# An antibody Fv against the pEK499-p136 HEPN domain-containing protein

The starting design is an antibody Fv that sets all six CDR loops against the bacterial pEK499-p136 HEPN domain-containing protein.

Target: MYNFRHHNVHLPIMSFNSNFDRAFIDRSLQLVQEYTGPHDATLLLNCLLGLLIVPKESCLASIPKKPIEDLASWGISPSAITAFGRADREDEDPHNLRGLVWRLRNSVAHFRFRPEPEDGEVVAFHFHDKSGFKATVQLSELRIFVERLAKHVREL

Starting design: VH: QVQLQQSGPRLVRPSQTLSLTCAISGDSISSRGNQWSWIRQSPSRGLEWLGRTNVGFHGRNDYAVSVKSRITVNPDTSRNQFTLQLNSVTPEDTALYYCARENRYKPDYDFAYWGQGTLVTVSS VL: QSALTQPASVSGSPGQSITISCTGTSSDVDYFNFVTWYQQHPDKAPKVLLYYNSKRASGVSSRFSGSKSGNTASLTISGLQAEDQADYHCSSPLSFRTYVFGGGTKLTVL

Predicted complex (target, then binder):
Amino acid sequence: MYNFRHHNVHLPIMSFNSNFDRAFIDRSLQLVQEYTGPHDATLLLNCLLGLLIVPKESCLASIPKKPIEDLASWGISPSAITAFGRADREDEDPHNLRGLVWRLRNSVAHFRFRPEPEDGEVVAFHFHDKSGFKATVQLSELRIFVERLAKHVREL
Amino acid sequence: QVQLQQSGPRLVRPSQTLSLTCAISGDSISSRGNQWSWIRQSPSRGLEWLGRTNVGFHGRNDYAVSVKSRITVNPDTSRNQFTLQLNSVTPEDTALYYCARENRYKPDYDFAYWGQGTLVTVSS
Amino acid sequence: QSALTQPASVSGSPGQSITISCTGTSSDVDYFNFVTWYQQHPDKAPKVLLYYNSKRASGVSSRFSGSKSGNTASLTISGLQAEDQADYHCSSPLSFRTYVFGGGTKLTVL
């Protein structure tokens, strides 16, 4: 616990923390909202990567355990999940939002995803991980999810 | 309340185009998450999903493999309706045709609202 | 043939329980996680009974229940009544873009 008054030498040593994380999230979301170019899929994927990797692990633990049937407010239909993967004592339960976010993080962190093209444009991403999790998330679903996740992380 | 009202010819000659219209009231064709489908029913094949339009979603159409070379589903946002065009029909296309609404985000997802049905006969 | 197989017909007497199956038949079953069941009386459009395998639509009697195990979904009607005589259909996404119905099952109440 530090006092940030100028009488304390700890200030020059302190690293960026939650203020940088929030600025990163806010700027990423602003770019998604303002971007009008042809690379929406790349931008959304980059935002997803940032939102799942840059925040501290405690931010992921704050994700609610909403039942899979209630995911609509986060943009992802239950039918987007094609395989839940195994659950064991090291993994979150795959049948709720927190488990889904955990699986998405594992997928992105290990580059286990592929775009689905149509007429030269990306229309969905296929995610997977070593647990056997598989999901196909349409680009419009991903946009809603990224925006909702960003809002959640901001309010911590 | 959502209602889907169908219209169009009930007799079509072989090789011509079958064209049906579905008018929507109580909802908007552009509402987020709504998907608008054509489904047909015959004694030999039961219910058969043909395709849909996704105006309130990504805007692309989706078609069943069995008909995708012949089908077009056209939204008309200004008239709050959508149409089916099925080209090069044969007597095998004789069926009771329905339009239907899906919603990807609601508990009643998967065709909660249907039109009244239009029996189309393909015959010379 | 549909990717979803249902028996062509089933029958039962009033008061009995009956079960209608819906089985995925191919590798396309990757999307066969969430089944919707419909009831269709003559000259009427299908009506949703169950969605997400087992959730009853609004106004649907608790006599209708559903389950899914592996590649087979089941609709069970308990306390069979005359008005249950109808056609029953299952449906599922076939891919992230496409959809399929089962062949349908005619239920006769004896």

Numbering is sequential along each chain. Antibody residues are marked heavy or light; unmarked residues belong to the target.

Heavy Arg60 and light Arg97 meet an acidic patch around Glu118, while heavy Arg104 pairs with Glu141. Light Phe96 lies across the target's strands, and light Phe34 and light Tyr52 rest against Pro78.

All structures and binding changes here come from a model's predictions, not from measurements. Each variant is compared with its parent, the best design so far.

## Around the target's acidic residues

Variant 1. What does light Asp30Glu + light Tyr52Arg do?

Result: It is predicted to weaken binding. In the parent, light Tyr52 lies against Glu69 and Pro78, and light Asp30 grazes Thr82. Arginine could complement Glu69 but may cover proline less well than a ring does. The variant cannot be placed reliably, so this is an inference.

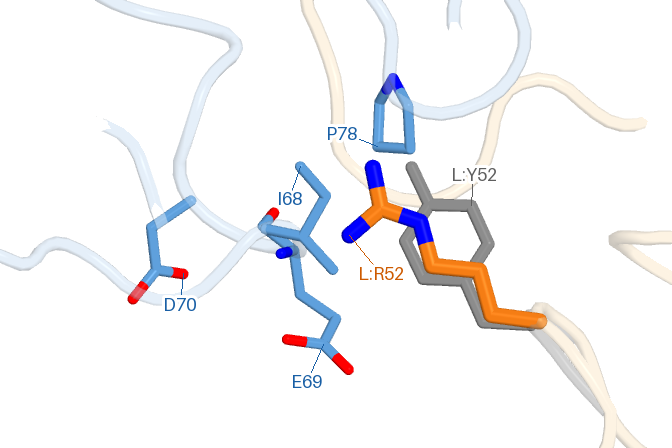
Light Tyr52Arg overlaid on the parent's pose near Glu69 and Pro78, with the old side chain gray, the new one orange and target residues blue. Dashes in these pictures mark polar contacts in a single prediction; the text follows the consensus of the predictions, so the two can differ.

Variant 2. How does heavy Arg104Glu + light Pro93Gln fare?

Result: The predicted effect is negative. Heavy Arg104 forms a salt bridge with Glu141, whereas light Pro93 only brushes Ser79. No dependable pose emerges, but putting one acid opposite another is a plausible cause.

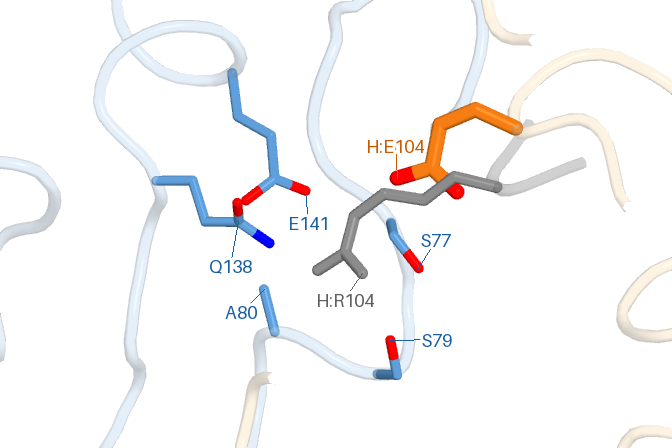
Heavy Arg104Glu on the parent's pose, near Ser77 and Glu141.

Variant 3. What follows from heavy His58Tyr + light Arg97Lys?

Result: This variant is expected to be a weaker binder. Heavy His58 hydrogen-bonds to Gln138, and light Arg97 pairs with Glu118. Lysine keeps the charge, while the larger tyrosine may not preserve the hydrogen bond. The new contacts are uncertain.

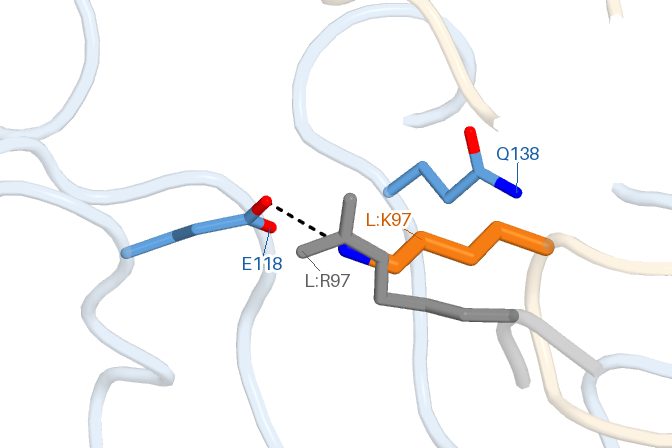
Light Arg97Lys beside Glu118 and Gln138.

Variant 4. What is the effect of heavy Asp108Glu + heavy Asp110Asn?

Result: The pair is predicted to strengthen binding, and both mutations carry forward. Neither CDR-H3 position holds a steady target contact before or after, and heavy Arg32 loses its packing against Ile144, so the contacts do not explain the gain. Removing a negative charge might suit this acidic site, or the loop might settle differently.

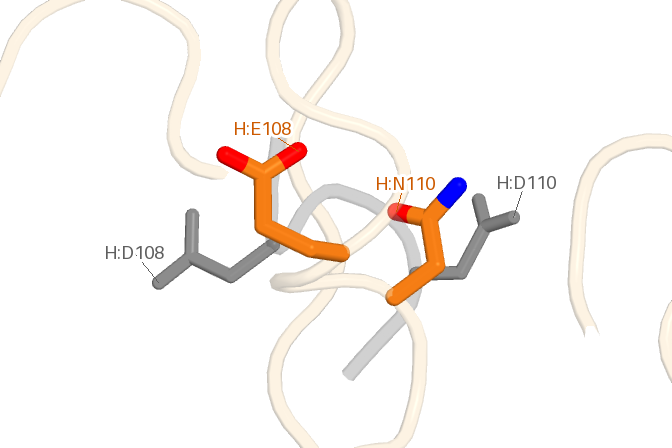
Heavy Asp108Glu + heavy Asp110Asn, with no target residue near enough to draw.

## The light-chain aromatics and their surroundings

Variant 5. How does light Phe34Gln + light Phe96Gln compare with the new parent?

Result: It is far less likely to bind, by the model. Light Phe34 covers Pro78 and Ser79, and light Phe96 spans Glu116, Ala124, Thr136 and Gln138. Flexible, polar glutamines probably cannot replace those broad rings, though the model offers no firm pose to check.

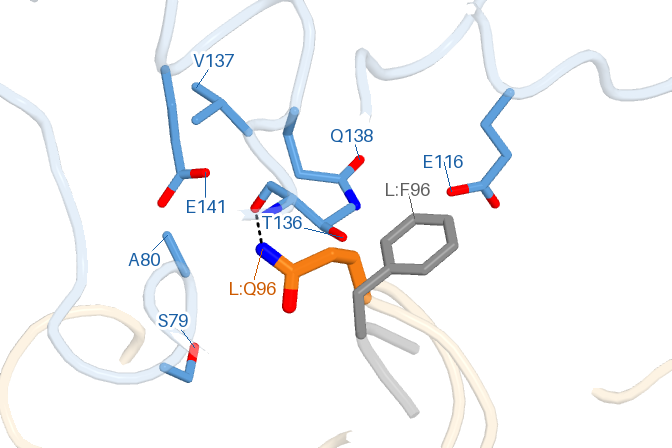
Light Phe96Gln among Glu116, Thr136 and Gln138.

Variant 6. What happens with light Asp30Glu + light Arg97Lys?

Result: The predicted effect is strongly negative. Light Asp30 sits at the fringe of Thr82, Ala83 and Lys134, and light Arg97 bridges to Glu118. Both mutations preserve charge while altering reach. With no trustworthy pose, the contacts leave so large a loss unexplained.

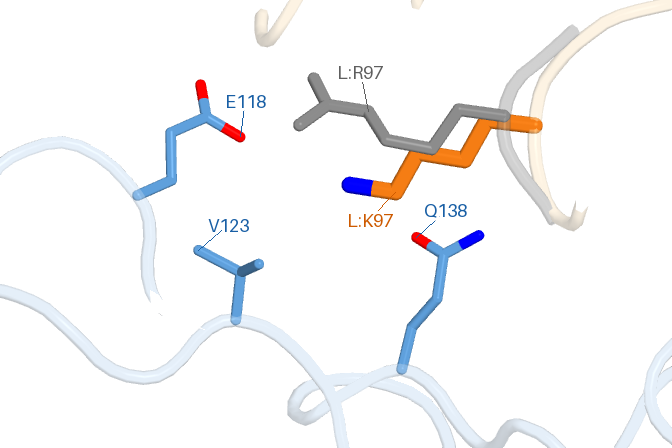
Light Arg97Lys on the parent's pose, near Glu118 and Val123.

Variant 7. What about light Asp30Leu + light Phe34Trp?

Result: These mutations are expected to hurt considerably. Leucine removes a negative charge near Lys134, and tryptophan may crowd the space against Pro78 and Ser79. Either could matter, and the variant's placement is unresolved.

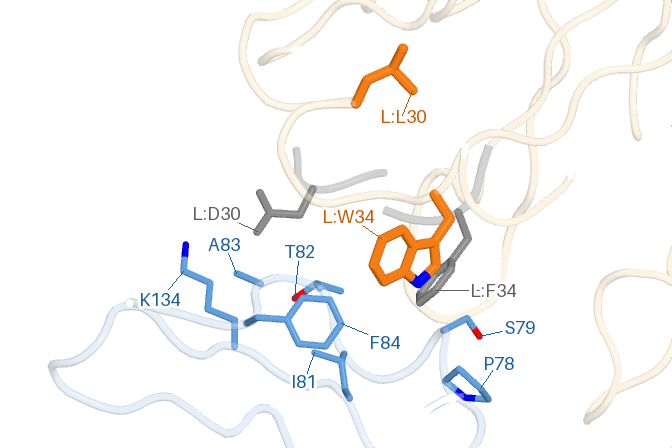
Light Asp30Leu + light Phe34Trp on the parent's pose, near Pro78, Ser79, Thr82 and Lys134.

Variant 8. How does light Asp30Tyr + light Phe96Met turn out?

Result: It is expected to be a much weaker binder, and its pose is uncertain. Methionine is hydrophobic but lacks the flat face that light Phe96 lays across the strands. The acid near Lys134 also disappears again, so the two effects cannot be separated.

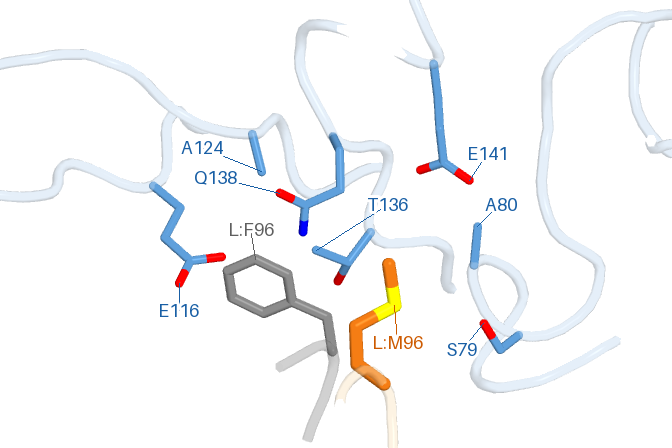
Light Phe96Met beside Glu116, Ala124, Thr136 and Gln138.

Variant 9. What does heavy Arg60Phe + light Tyr52Phe do?

Result: It is predicted to weaken binding sharply. In this parent, heavy Arg60 rests on Val123, and light Tyr52 on Glu69 and Pro78. The mutations remove a positive charge and a hydroxyl from acidic surroundings, which may favor polar partners. No reliable new contacts are available.

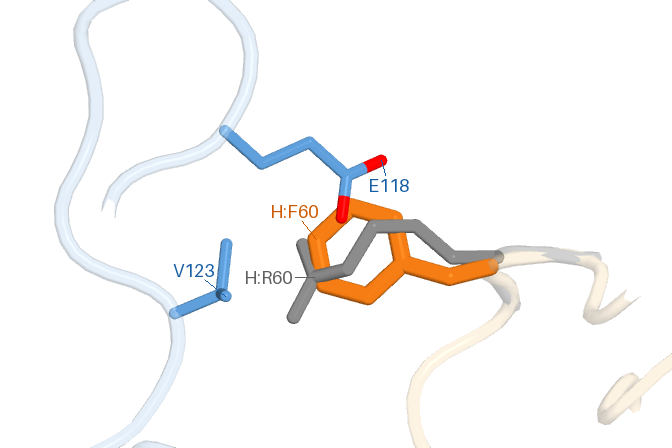
Heavy Arg60Phe on the parent's pose, near Glu118 and Val123.

Variant 10. What comes of light Phe34Tyr + light Arg97Lys?

Result: The predicted effect is positive, and this variant becomes the parent. Light Tyr34 retains the packing against Pro78 and Ser79, extends it to Ile81, and hydrogen-bonds to the backbones of Pro78 and Ile81. Light Lys97 keeps the Glu118 salt bridge.

Neither mutation is tested alone. Still, lysine is tolerated here, which shifts suspicion toward its partners in variants 3 and 6.

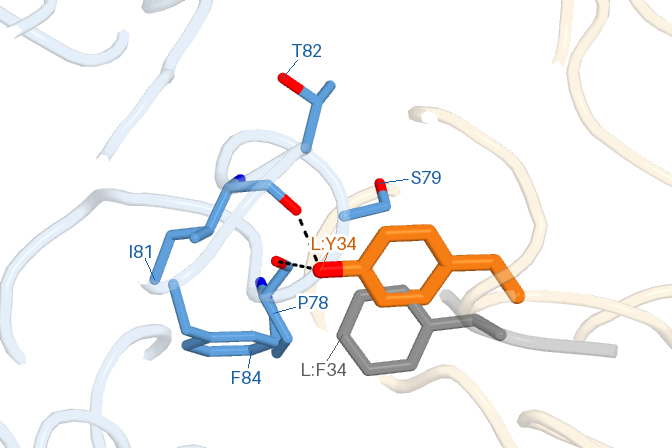
Light Phe34Tyr beside Pro78, Ser79 and Ile81.

## The heavy-chain loops and CDR-L1

Variant 11. How does heavy Arg104Tyr + light Asp30Glu fare?

Result: The model makes it much less likely to bind. In the parent, heavy Arg104 contacts Ser77 and pairs with Glu141, while light Asp30 now rests on Thr82 and pairs with Lys134. Tyrosine cannot form a salt bridge, and the longer glutamate may misplace its charge. Without a settled pose, both remain possible causes.

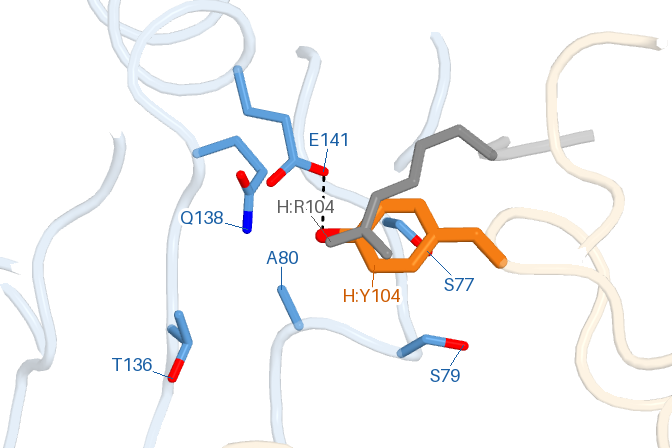
Heavy Arg104Tyr near Ser77, Ser79 and Glu141.

Variant 12. What is the effect of heavy Tyr105His + light Asn33Asp?

Result: The pair is expected to hurt greatly. Heavy Tyr105 covers Ala72, Gly75 and Ile76 and hydrogen-bonds to the Gly75 backbone; light Asn33 bonds to the Thr82 backbone. Histidine has less reach, and aspartate loses asparagine's hydrogen-bond donor. Both backbone bonds may suffer, although the new arrangement is unclear.

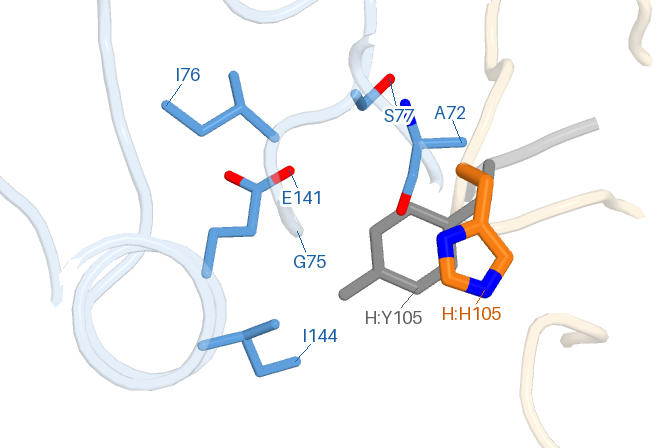
Heavy Tyr105His on the parent's pose, near Ala72, Gly75 and Ile76.

Variant 13. What happens with heavy Arg32Phe + light Tyr34Phe?

Result: This variant is expected to be a stronger binder, and both mutations are kept. Where heavy Arg32 only skimmed Ile144, phenylalanine sits against both Ala72 and Ile144. Light residue 34, back to its starting identity, gives up its hydrogen bonds and rests on Ser79 and Thr82.

Elsewhere, heavy Arg60 gains a salt bridge to Glu121, heavy Tyr105 reaches Ser77, and heavy Phe57 leaves Ser140. Covering the nonpolar patch plausibly outweighs the losses, but the gain belongs to the pair.

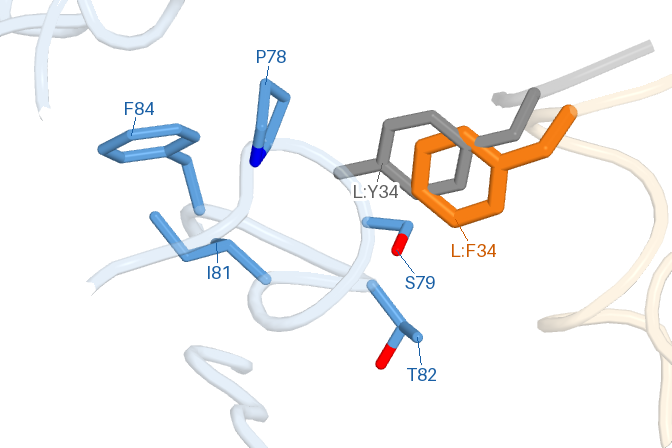
Light Tyr34Phe beside Pro78, Ser79, Ile81 and Thr82.

Variant 14. What follows from heavy Tyr105Ser + light Lys97Asp?

Result: Binding is predicted to weaken greatly. Serine is probably too small to replace heavy Tyr105 over Ala72 and Gly75 through Ser77, and aspartate puts a like charge where light Lys97 paired with Glu118. The model finds no convincing placement.

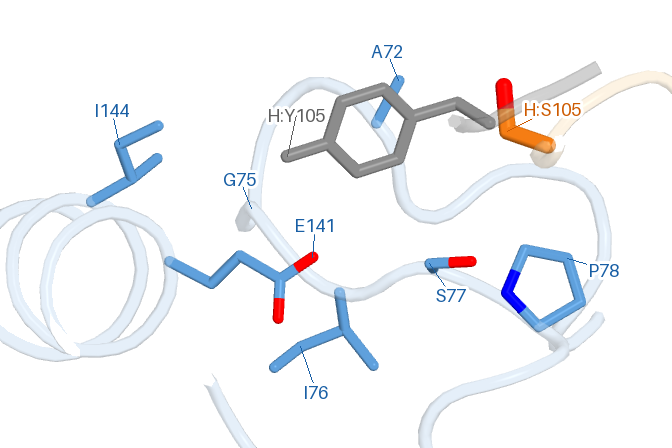
Heavy Tyr105Ser on the parent's pose, near Ala72, Gly75, Ile76 and Ser77.

Variant 15. How does heavy Arg104Lys + light Asn33His compare?

Result: The predicted effect is negative. Heavy Lys104 still touches Ser77 and Glu141 and gains a hydrogen bond to Gln138, but loses the Glu141 salt bridge and the hydrogen bonds to Ser77 and Ser79. Light His33 keeps the Thr82 backbone bond and adds packing there.

Heavy Arg60 also loses its bridge to Glu118, and light Phe34 its contact with Ser79. The pattern suggests that charge alone is not enough at heavy position 104.

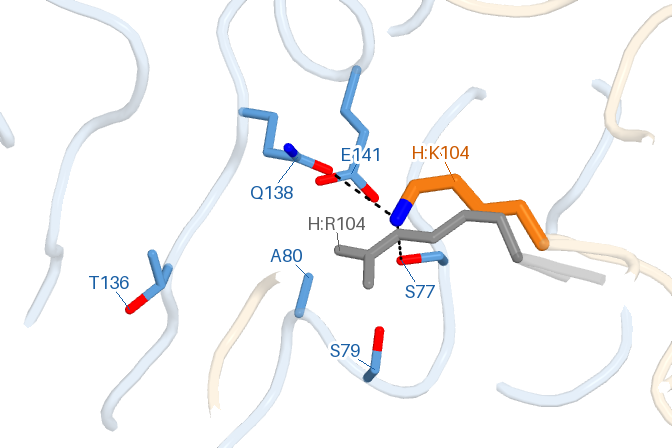
Heavy Arg104Lys among Ser77, Ser79, Gln138 and Glu141.

Variant 16. What does heavy Phe57Ser + light Asp30Arg do?

Result: It is expected to hurt. Heavy Phe57 lies against Glu141, and light Asp30 meets Thr82 and Lys134; neither replacement holds a steady contact. Serine is probably too short, and Lys134 may repel arginine. Heavy Tyr105 also trades its Gly75 backbone bond for packing and a hydrogen bond with Glu141.

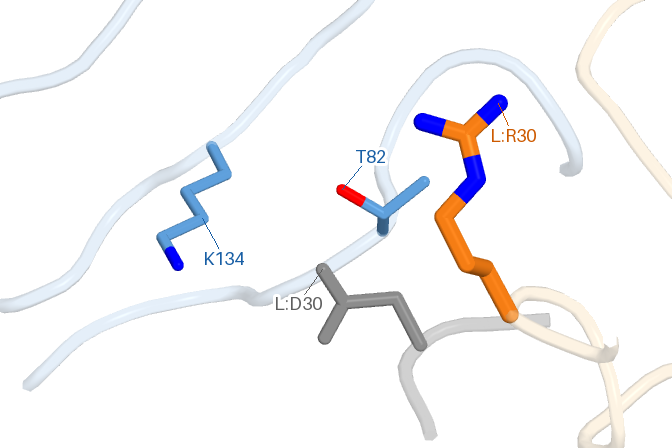
Light Asp30Arg near Thr82 and Lys134.

## The whole interface

Variant 13 is the best overall, with a confidently modelled interface and much stronger predicted binding than the start. Its net mutations are heavy Arg32Phe + heavy Asp108Glu + heavy Asp110Asn + light Arg97Lys.

Final design: VH: QVQLQQSGPRLVRPSQTLSLTCAISGDSISSFGNQWSWIRQSPSRGLEWLGRTNVGFHGRNDYAVSVKSRITVNPDTSRNQFTLQLNSVTPEDTALYYCARENRYKPEYNFAYWGQGTLVTVSS VL: QSALTQPASVSGSPGQSITISCTGTSSDVDYFNFVTWYQQHPDKAPKVLLYYNSKRASGVSSRFSGSKSGNTASLTISGLQAEDQADYHCSSPLSFKTYVFGGGTKLTVL

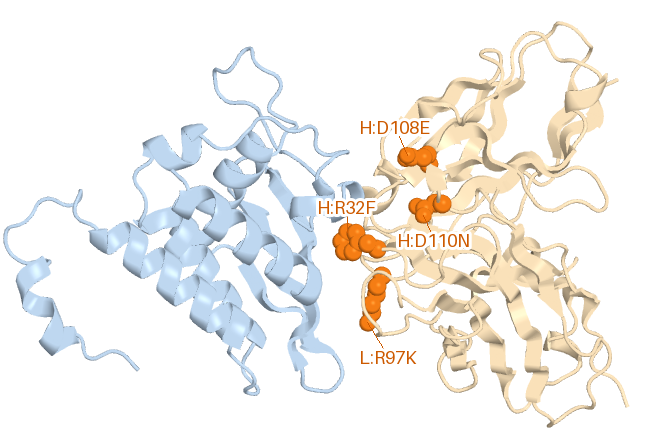
The final complex, with the target pale blue, the antibody pale orange and side chains that differ from the start as orange spheres.

Because mutations come in pairs, preferences at single positions are inferred. The predictions favor matched charges: heavy Arg104 at Glu141, heavy Arg60 at Glu118 and Glu121, a basic light residue 97 at Glu118, and the short light Asp30 at Lys134.

They also favor aromatic cover: heavy Phe32 on Ala72 and Ile144, heavy Phe57 on Glu141, heavy Tyr105 along the Gly75 loop, light Tyr52 on Pro78, light Phe96 across the strands, and phenylalanine or tyrosine at light position 34. Heavy His58 and light Asn33 supply hydrogen bonds, while heavy Glu108 and heavy Asn110 are favored together without steady target contact.

The changes to avoid, by these predictions, are reversing or removing the paired charges, replacing the rings with smaller or more flexible side chains, and assuming that a swap is harmless because it preserves charge.